Client: The target is Immunity protein 61, from Actinomycetaceae: MSLDEPFFEELRLLAESSDALFMRNVFHPRSISISHAGDPVYHVAQLEDGQFAYGESTRNERIFFSFFSPDLDLVTRWFIYQAGESFRWAQRDYPSMYIPCYTYEQRPGYSLVEINKFDYTLQTPDRGILPMLMSDTLTNDYSRTVEFSYVCDIPVRDLLDSFLDPDGRPALEAFIVEE

The starting minibinder is: MIERLKRMIKEILSSKNIVFKKRFPRGLSNLVNRFAKGFITEEEFLERLEELLEKFIEELREQ

Structure prediction before any mutation:
């Protein structure tokens, strides 16, 4: 799979809906980048070996890639998660959204699997071990791998729609929190 | 070492009575990941950590 028109459309819609800069091939060959306020800039790229990667950069520095997969859907879900959270954070009228993120909040049926030092994937009930590596140190019991476990099997378009919708519909309603 | 840095972060947060209502700061987690993966040096990490914590504390005072 490449960064062709169908996935380009979902990422373009995310940027357009969040009034963000949408940039193609600016920071890396075969890449899409989204920036809401300049920092961080969120990136998805196809690497030389054909894998897809998600990363962030700040202050126009080089990209720190922290999520890798040959499965573009997985990388795209994580990209949408990051950009979508940024979008929601900027909205004054959106209710809070809390997706569990601590090791003691692991999604039932999903297990964190350490592949290398500070590189994790998930074992899931439907797919077994996912073909991915996510950088994670579990600092202060916080785990982005736990966060991803709650969204890793949501269809890309449903995930996008759920971040854009104030009430998290159709897939993230359960994570909306009233203050 | 990363375990030493994790303890330092926990101690700093405790000493400043910082309690995360929603989640651990994403920027802090990202900074630790960059250091753990060798993307930045310990000197760079400590400098950016100081900047990040000052920003985080200022945001808490505005709540």
């Amino acid at each position: 799979m490449s960064l062709d028109e169908p996935f380009f459309e979902e990422l373009r819609l995310l940027a357009e809906s969040s009034d963000a800069l949408f940039m193609r091939n600016v920071f890396h060959p075969r890449s899409i980048s989204i920036s809401h306020a300049g920092d961080p800039v969120y990136h998805v790229a196809q690497l030389e070996d054909g894998q897809f990667a998600y990363g962030e950069s700040t202050r126009n520095e080089r990209i720190f890639f922290s999520f890798f997969s040959p499965d573009l859907d997985l990388v795209t879900r994580w990209f949408i998660y990051q950009a979508g959270e940024s979008f929601r954070w900027a909205q004054r009228d959106y209710p809070s959204m809390y997706i569990p993120c601590y090791t003691y909040e692991q999604r039932p049926g999903y297990s964190l699997v350490e592949i290398n030092k500070f590189d994790y994937t998930l074992q899931t009930p439907d797919r077994g071990i996912l073909p991915m590596l996510m950088s994670d140190t579990l600092t202060n019991d916080y785990s982005r791998t736990v966060e991803f476990s709650y969204v890793c099997d949501i269809p890309v378009r449903d995930l996008l729609d759920s971040f854009l919708d104030p009430d998290g519909r159709p897939a993230l309603e359960a994570f909306i929190v009233e203050e | 070492m990363i375990e030493r840095l994790k303890r330092m972060i926990k101690e700093i947060l405790s000493s400043k009575n910082i309690v995360f209502k929603k989640r651990f700061p994403r920027g802090l987690s990202n900074l630790v990941n960059r250091f753990a993966k060798g993307f930045i040096t310990e000197e760079e990490f400590l400098e950016r950590l100081e900047e990040l914590l000052e920003k985080f504390i200022e945001e808490l005072r505005e709540q």

Consultant: Every structure and every change in binding discussed here is a computed prediction rather than a measurement.

Client: For the first round, tell me what swapping the binder's asparagine 30 to arginine does to affinity for the target.

Consultant: It lowers predicted affinity sharply. Asn30, in the binder's second helix, hydrogen-bonds to the target's Glu56, whereas the arginine variant cannot be placed reliably on the target. A long, positive side chain may fit poorly near the target's Arg144, but that is an inference. The starting design remains our reference.

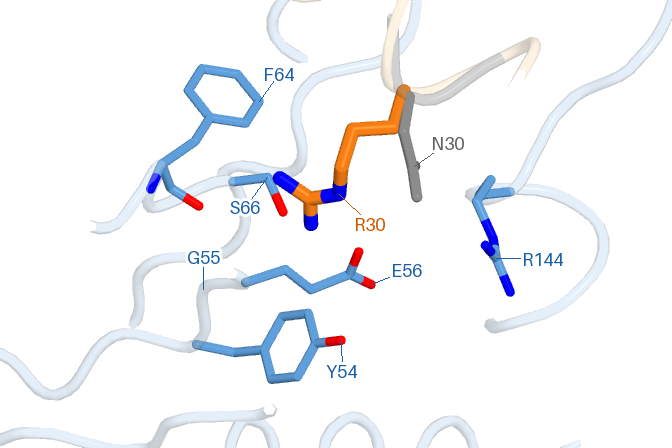
Asparagine 30 to arginine, overlaid on the earlier pose near the target's Glu56 and Arg144, with the old side chain gray, the new one orange and target residues blue. Throughout, dashed lines are the polar contacts of just the one model drawn; the description keeps to bonds found in a majority of the models.

Client: Is complex formation favoured or disfavoured by isoleucine 18 to lysine?

Consultant: Favoured, in the prediction. Ile18, early in the second helix, has no lasting contact, while lysine lies against the target's Tyr98. The binder's Lys22 also gains contact with Tyr98 and the backbone of Ile99, and its Lys21 backbone bonds to Tyr102. Meanwhile the first helix lets go of the target's Phe118 and Thr137, so the benefit may come from a wider reseating. This becomes the reference.

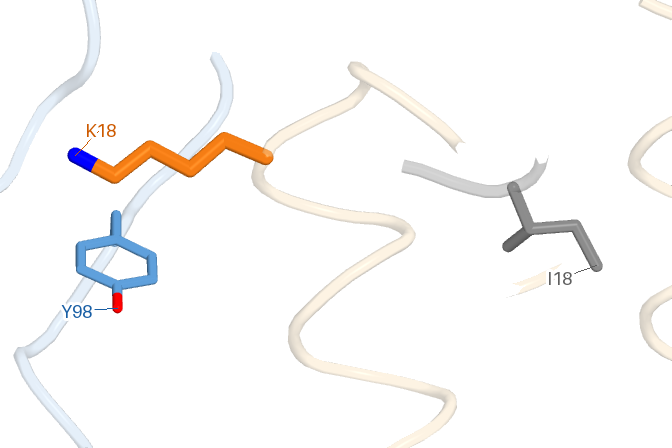
Isoleucine 18 to lysine beside the target's Tyr98, with the old binder overlaid on the new pose.

Client: Does asparagine 33 to leucine cost us anything in binding?

Consultant: No cost; predicted binding holds. Asn33, in the second helix, touches the target's Phe64 and Ser135 and hydrogen-bonds to the Ser135 backbone. Leucine gives up that bond but extends its contact to Phe118, Asp136 and Thr137, while the binder's Ser29 and Lys37 find new hydrogen bonds. These changes seem to balance, and the reference stays.

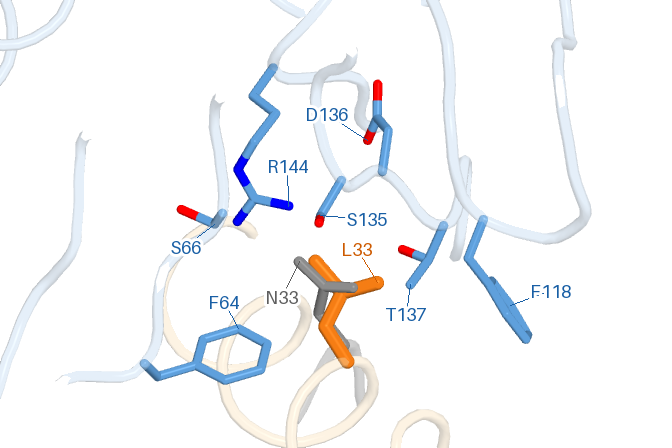
Asparagine 33 to leucine among the target's Phe64, Phe118, Ser135, Asp136 and Thr137.

Client: How is the thermodynamic favourability of binding affected by alanine 36 to isoleucine?

Consultant: It is predicted to be essentially unaffected. Ala36, late in the second helix, already rests on the target's Phe118, and isoleucine meets the same ring. The extra bulk finds no new partner, so we keep alanine.

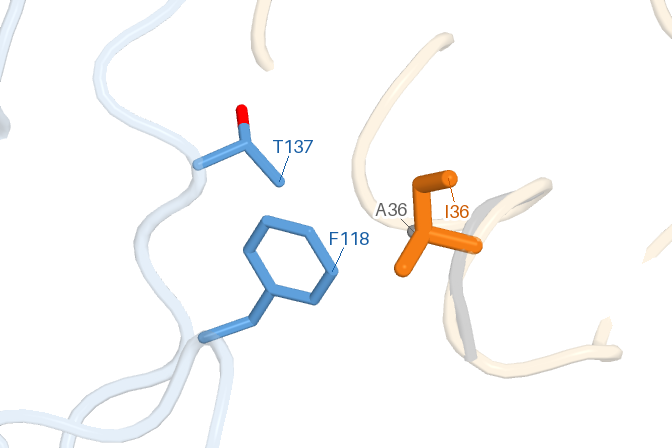
Alanine 36 to isoleucine near the target's Phe118 and Thr137.

Client: What does phenylalanine 39 to leucine do to affinity?

Consultant: It lowers the expected affinity. Phe39, in the loop after the second helix, covers the target's Arg62, Ile63 and Phe64. Leucine keeps only Phe64 from that packing, though its backbone bonds to Arg62. Farther off, the binder's Lys21, Leu28 and Asn33 lose contacts, while its Lys37 and Ile40 gain some. The cause is hard to isolate, and Phe39 stays.

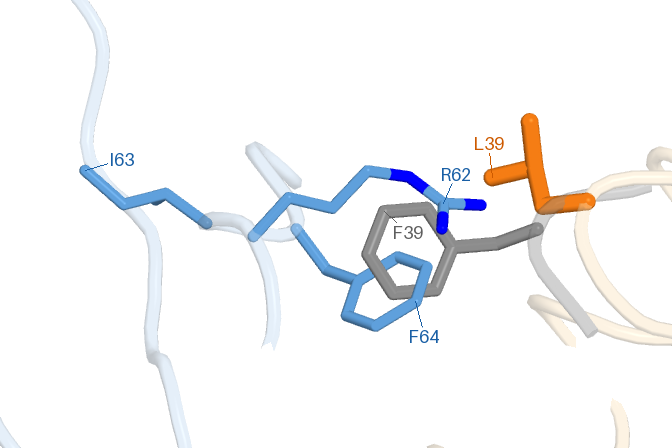
Phenylalanine 39 to leucine beside the target's Arg62, Ile63 and Phe64.

Client: Does proline 25 to leucine favour or disfavour the complex?

Consultant: It strongly favours the modelled complex. Pro25, within the second helix, touches only the target's Tyr142, whereas leucine also reaches Tyr102 and Asn140. The binder's Val19 gains contact with Tyr98, though its Lys21 loses the backbone bond to Tyr102. Leucine probably fills the space between the tyrosines better, and it restores a backbone NH that may steady the helix. The reference now carries Lys18 and Leu25.

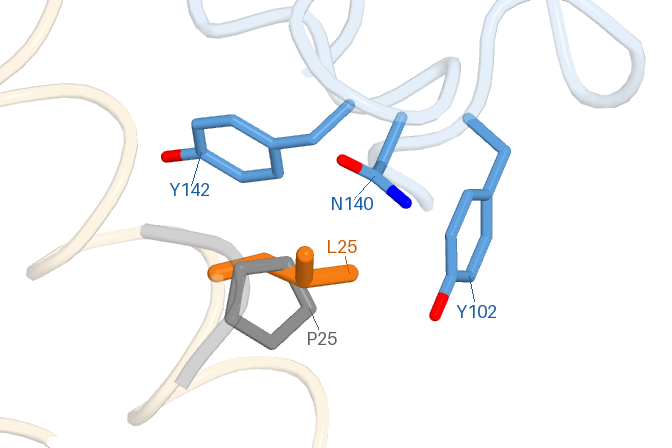
Proline 25 to leucine among the target's Tyr102, Asn140 and Tyr142.

Client: With Leu25 in place, is there any cost to asparagine 33 to leucine?

Consultant: No, computed binding holds. Here Asn33 hydrogen-bonds to the target's Thr137 as well as the Ser135 backbone. Leucine again trades polar bonds for broader contact, spanning Phe64, Phe118 and Ser135 through Thr137, and the binder's Ser29 and Lys37 pick up bonds to Thr137 and Ser135. The site appears to accept either chemistry, and we retain Asn33.

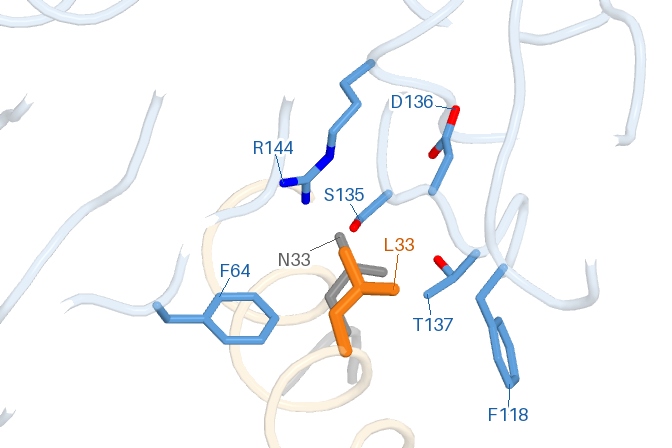
Asparagine 33 to leucine near the target's Phe64, Phe118, Ser135 and Thr137.

Client: How does the favourability of binding respond to lysine 22 to leucine?

Consultant: It goes down steeply in the prediction. From the second helix, Lys22 forms salt bridges with the target's Glu85 and Glu147, hydrogen-bonds to Tyr81 and the Ile99 backbone, and lies along Tyr98 and Cys101. With leucine, no trustworthy bound arrangement emerges. A shorter, uncharged side chain presumably leaves this acidic pocket unsatisfied, so the swap is dropped.

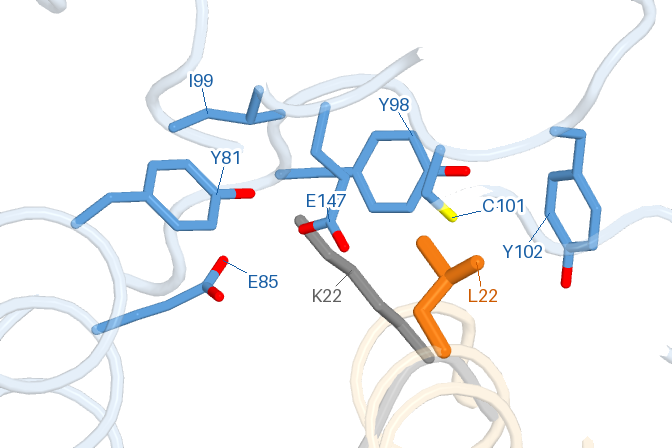
Lysine 22 to leucine, overlaid on the earlier pose among the target's Tyr81, Glu85, Tyr98, Ile99 and Glu147.

Client: Tell me what phenylalanine 39 to asparagine does to affinity.

Consultant: It leaves predicted affinity about unchanged. Asparagine keeps the contact with the target's Phe64 but loses Arg62 and Ile63, and the binder's Arg34 switches its salt bridge from Glu56 to Glu61. A large ring is apparently dispensable here. The contacts don't explain why leucine fared worse, although it was tried on an earlier reference. We keep Phe39.

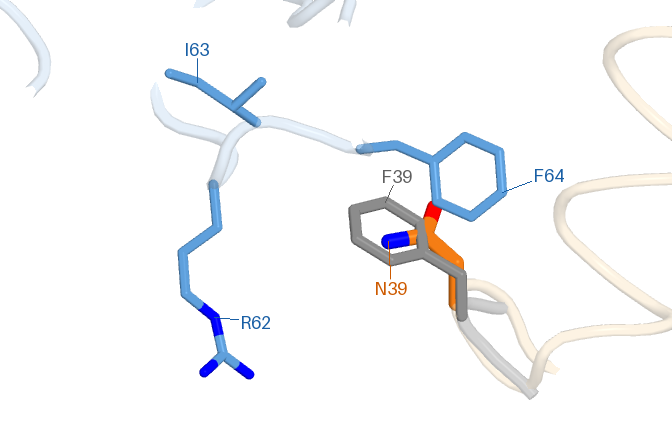
Phenylalanine 39 to asparagine beside the target's Arg62, Ile63 and Phe64.

Client: Is complex formation favoured or disfavoured by lysine 21 to tyrosine?

Consultant: Disfavoured, by the prediction. Lys21, in the second helix, only grazes the target's Tyr102. Tyrosine settles against that ring and hydrogen-bonds to Asn140, so the contacts look richer and don't account for the decline. Lys21 stays.

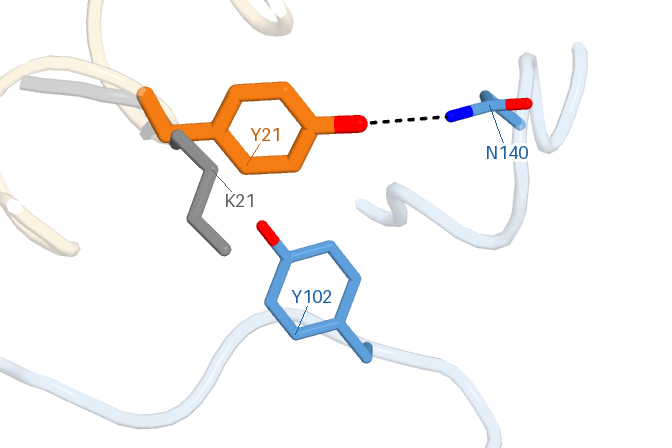
Lysine 21 to tyrosine near the target's Tyr102 and Asn140.

Client: Do we give up any binding with phenylalanine 39 to histidine?

Consultant: No, binding is expected to hold. Histidine loses the target's Ile63 but still touches Arg62 and Phe64, and it hydrogen-bonds to both the backbone and side chain of Arg62. Those bonds may offset the smaller nonpolar surface. With no clear gain, the reference stands.

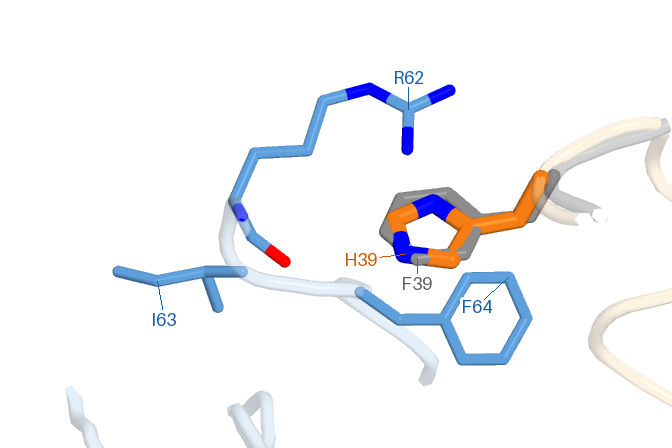
Phenylalanine 39 to histidine beside the target's Arg62, Ile63 and Phe64.

Client: How is thermodynamic favourability affected by lysine 37 to asparagine?

Consultant: It is about the same, as computed. Lys37, at the end of the second helix, leans on the target's Phe64 and forms a salt bridge with Asp119. Asparagine keeps only Phe64. The binder's Asn33 also loses its bonds to Thr137, and its Arg34 loses the bridge to Glu56, so none of these links looks essential. The swap is not carried forward.

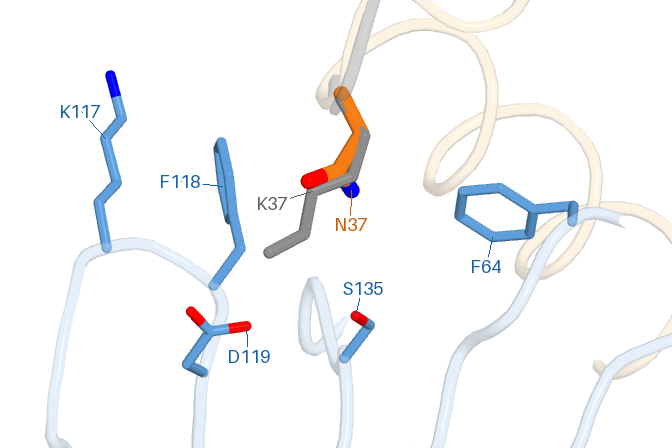
Lysine 37 to asparagine near the target's Phe64 and Asp119.

Client: And what does lysine 37 to leucine do to affinity?

Consultant: It leaves modelled affinity much as it was. Leucine also forfeits the bridge to the target's Asp119, but touches Phe118 as well as Phe64. With both neutral replacements tolerated, the charge seems to contribute little, perhaps because water competes for that salt bridge. Lys37 remains.

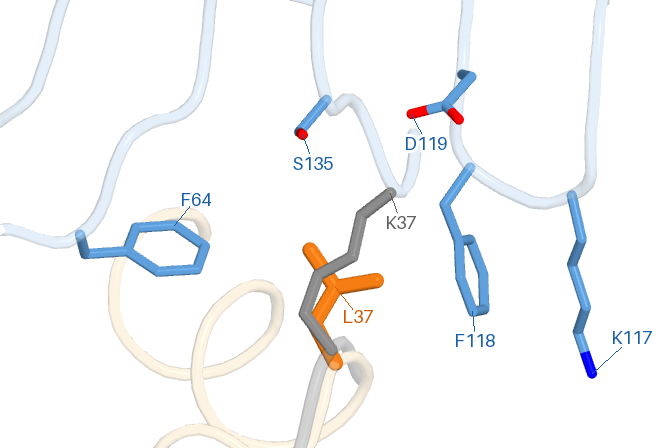
Lysine 37 to leucine near the target's Phe64, Phe118 and Asp119.

Client: On the present reference, does alanine 36 to isoleucine favour or disfavour the complex?

Consultant: Neither; predicted formation is unaffected. Isoleucine now reaches the target's Thr137 in addition to Phe118, but the binder's Asn33 loses its bond to the Thr137 backbone. There seems to be room for bulk without any reward for it, so Ala36 stays.

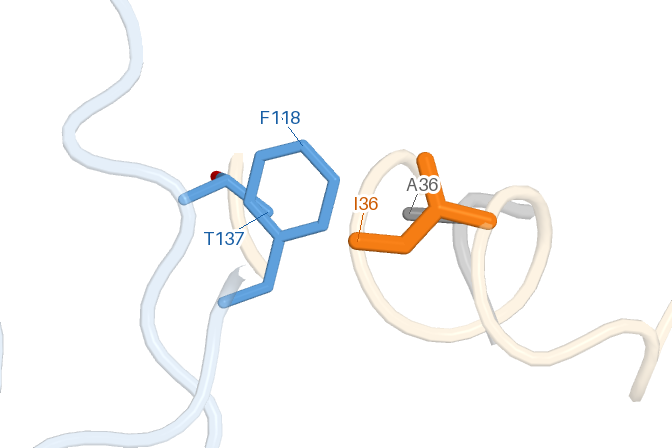
Alanine 36 to isoleucine beside the target's Phe118 and Thr137.

Client: Does lysine 18 to leucine cost us anything?

Consultant: No cost is predicted. Leucine rests on the target's Tyr98 as lysine does, though the binder's Val19 slips off that ring and its Arg34 loses Glu56. This suggests that position 18 needs a side chain able to meet Tyr98, which the original isoleucine did not steadily do, and that charge matters little. We keep Lys18.

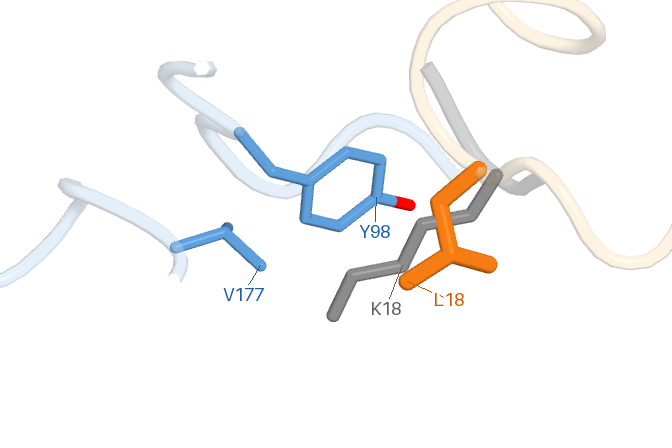
Lysine 18 to leucine near the target's Tyr98 and Val177.

Client: What happens to the favourability of binding with lysine 22 to methionine?

Consultant: It goes down in the prediction. Methionine still lies along the target's Tyr98 and Cys101, but loses the salt bridges to Glu85 and Glu147 and the bonds to Tyr81 and Ile99. The binder's Ser29 and Asn30 also release the target's Arg144, which now sits close to the like-charged binder Arg26. Methionine's lysine-like shape may be why it suffers less than leucine, but both point to a need for the charged tip. Lys22 stays.

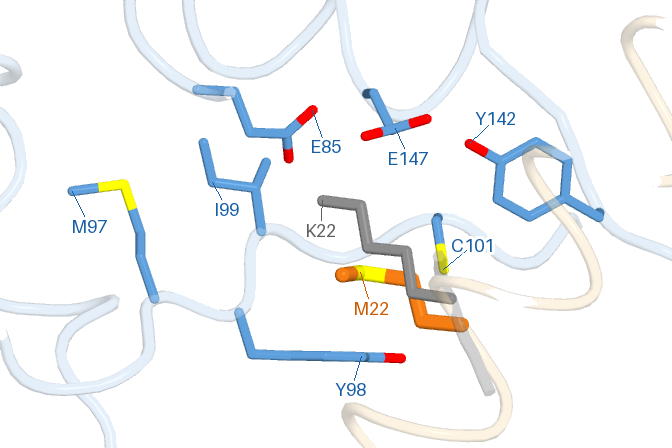
Lysine 22 to methionine among the target's Glu85, Tyr98, Ile99, Cys101 and Glu147.

Client: Tell me what arginine 34 to valine does to affinity.

Consultant: It lowers predicted affinity greatly. Arg34, in the second helix, bridges to the target's Glu56 and lies across Phe64, whereas the valine variant yields no dependable placement. Other variants lost that bridge harmlessly, so the likelier causes are valine's short reach toward Phe64 or its poor fit to a helix. The swap is dropped.

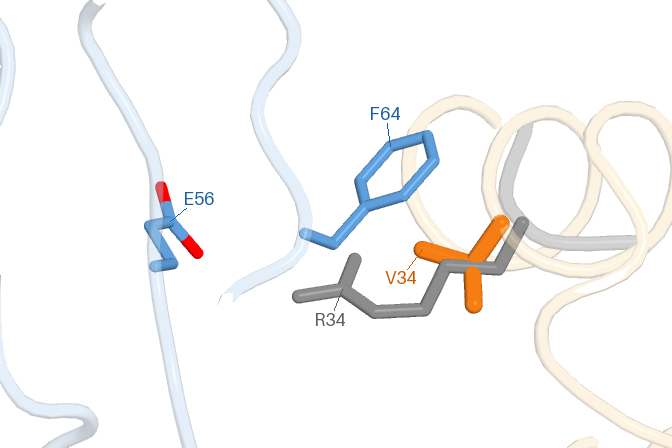
Arginine 34 to valine, overlaid on the earlier pose near the target's Glu56 and Phe64.

Client: Which design comes out best overall?

Consultant: The one combining isoleucine 18 to lysine with proline 25 to leucine. It is predicted to bind far better than the start, with a confidently modelled interface.

Its sequence is: MIERLKRMIKEILSSKNKVFKKRFLRGLSNLVNRFAKGFITEEEFLERLEELLEKFIEELREQ

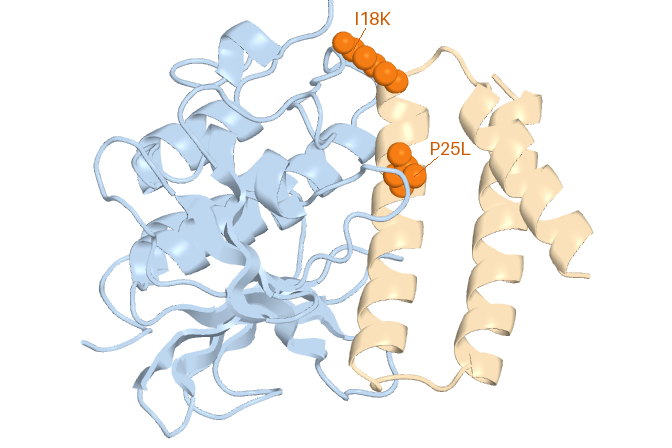
The whole final complex, with the target pale blue, the binder pale orange and the side chains that differ from the start as orange spheres.

Client: So what does this target want from a binder?

Consultant: The predictions favour an interface carried by the binder's second helix. They favour a long, positive side chain at 22 for the target's Glu85 and Glu147, which the binder's Arg26 also engages, although that position was never varied. They also favour leucine at 25 against Tyr102 and Tyr142, lysine or leucine at 18 against Tyr98, and arginine at 34 across Phe64.

Binder positions 33, 36 and 37 tolerate the replacements tried without gaining from them, and 39 accepts phenylalanine, histidine or asparagine. The predictions argue against uncharged replacements at 22, proline at 25, arginine at 30 and valine at 34, and less strongly against isoleucine at 18, tyrosine at 21 and leucine at 39.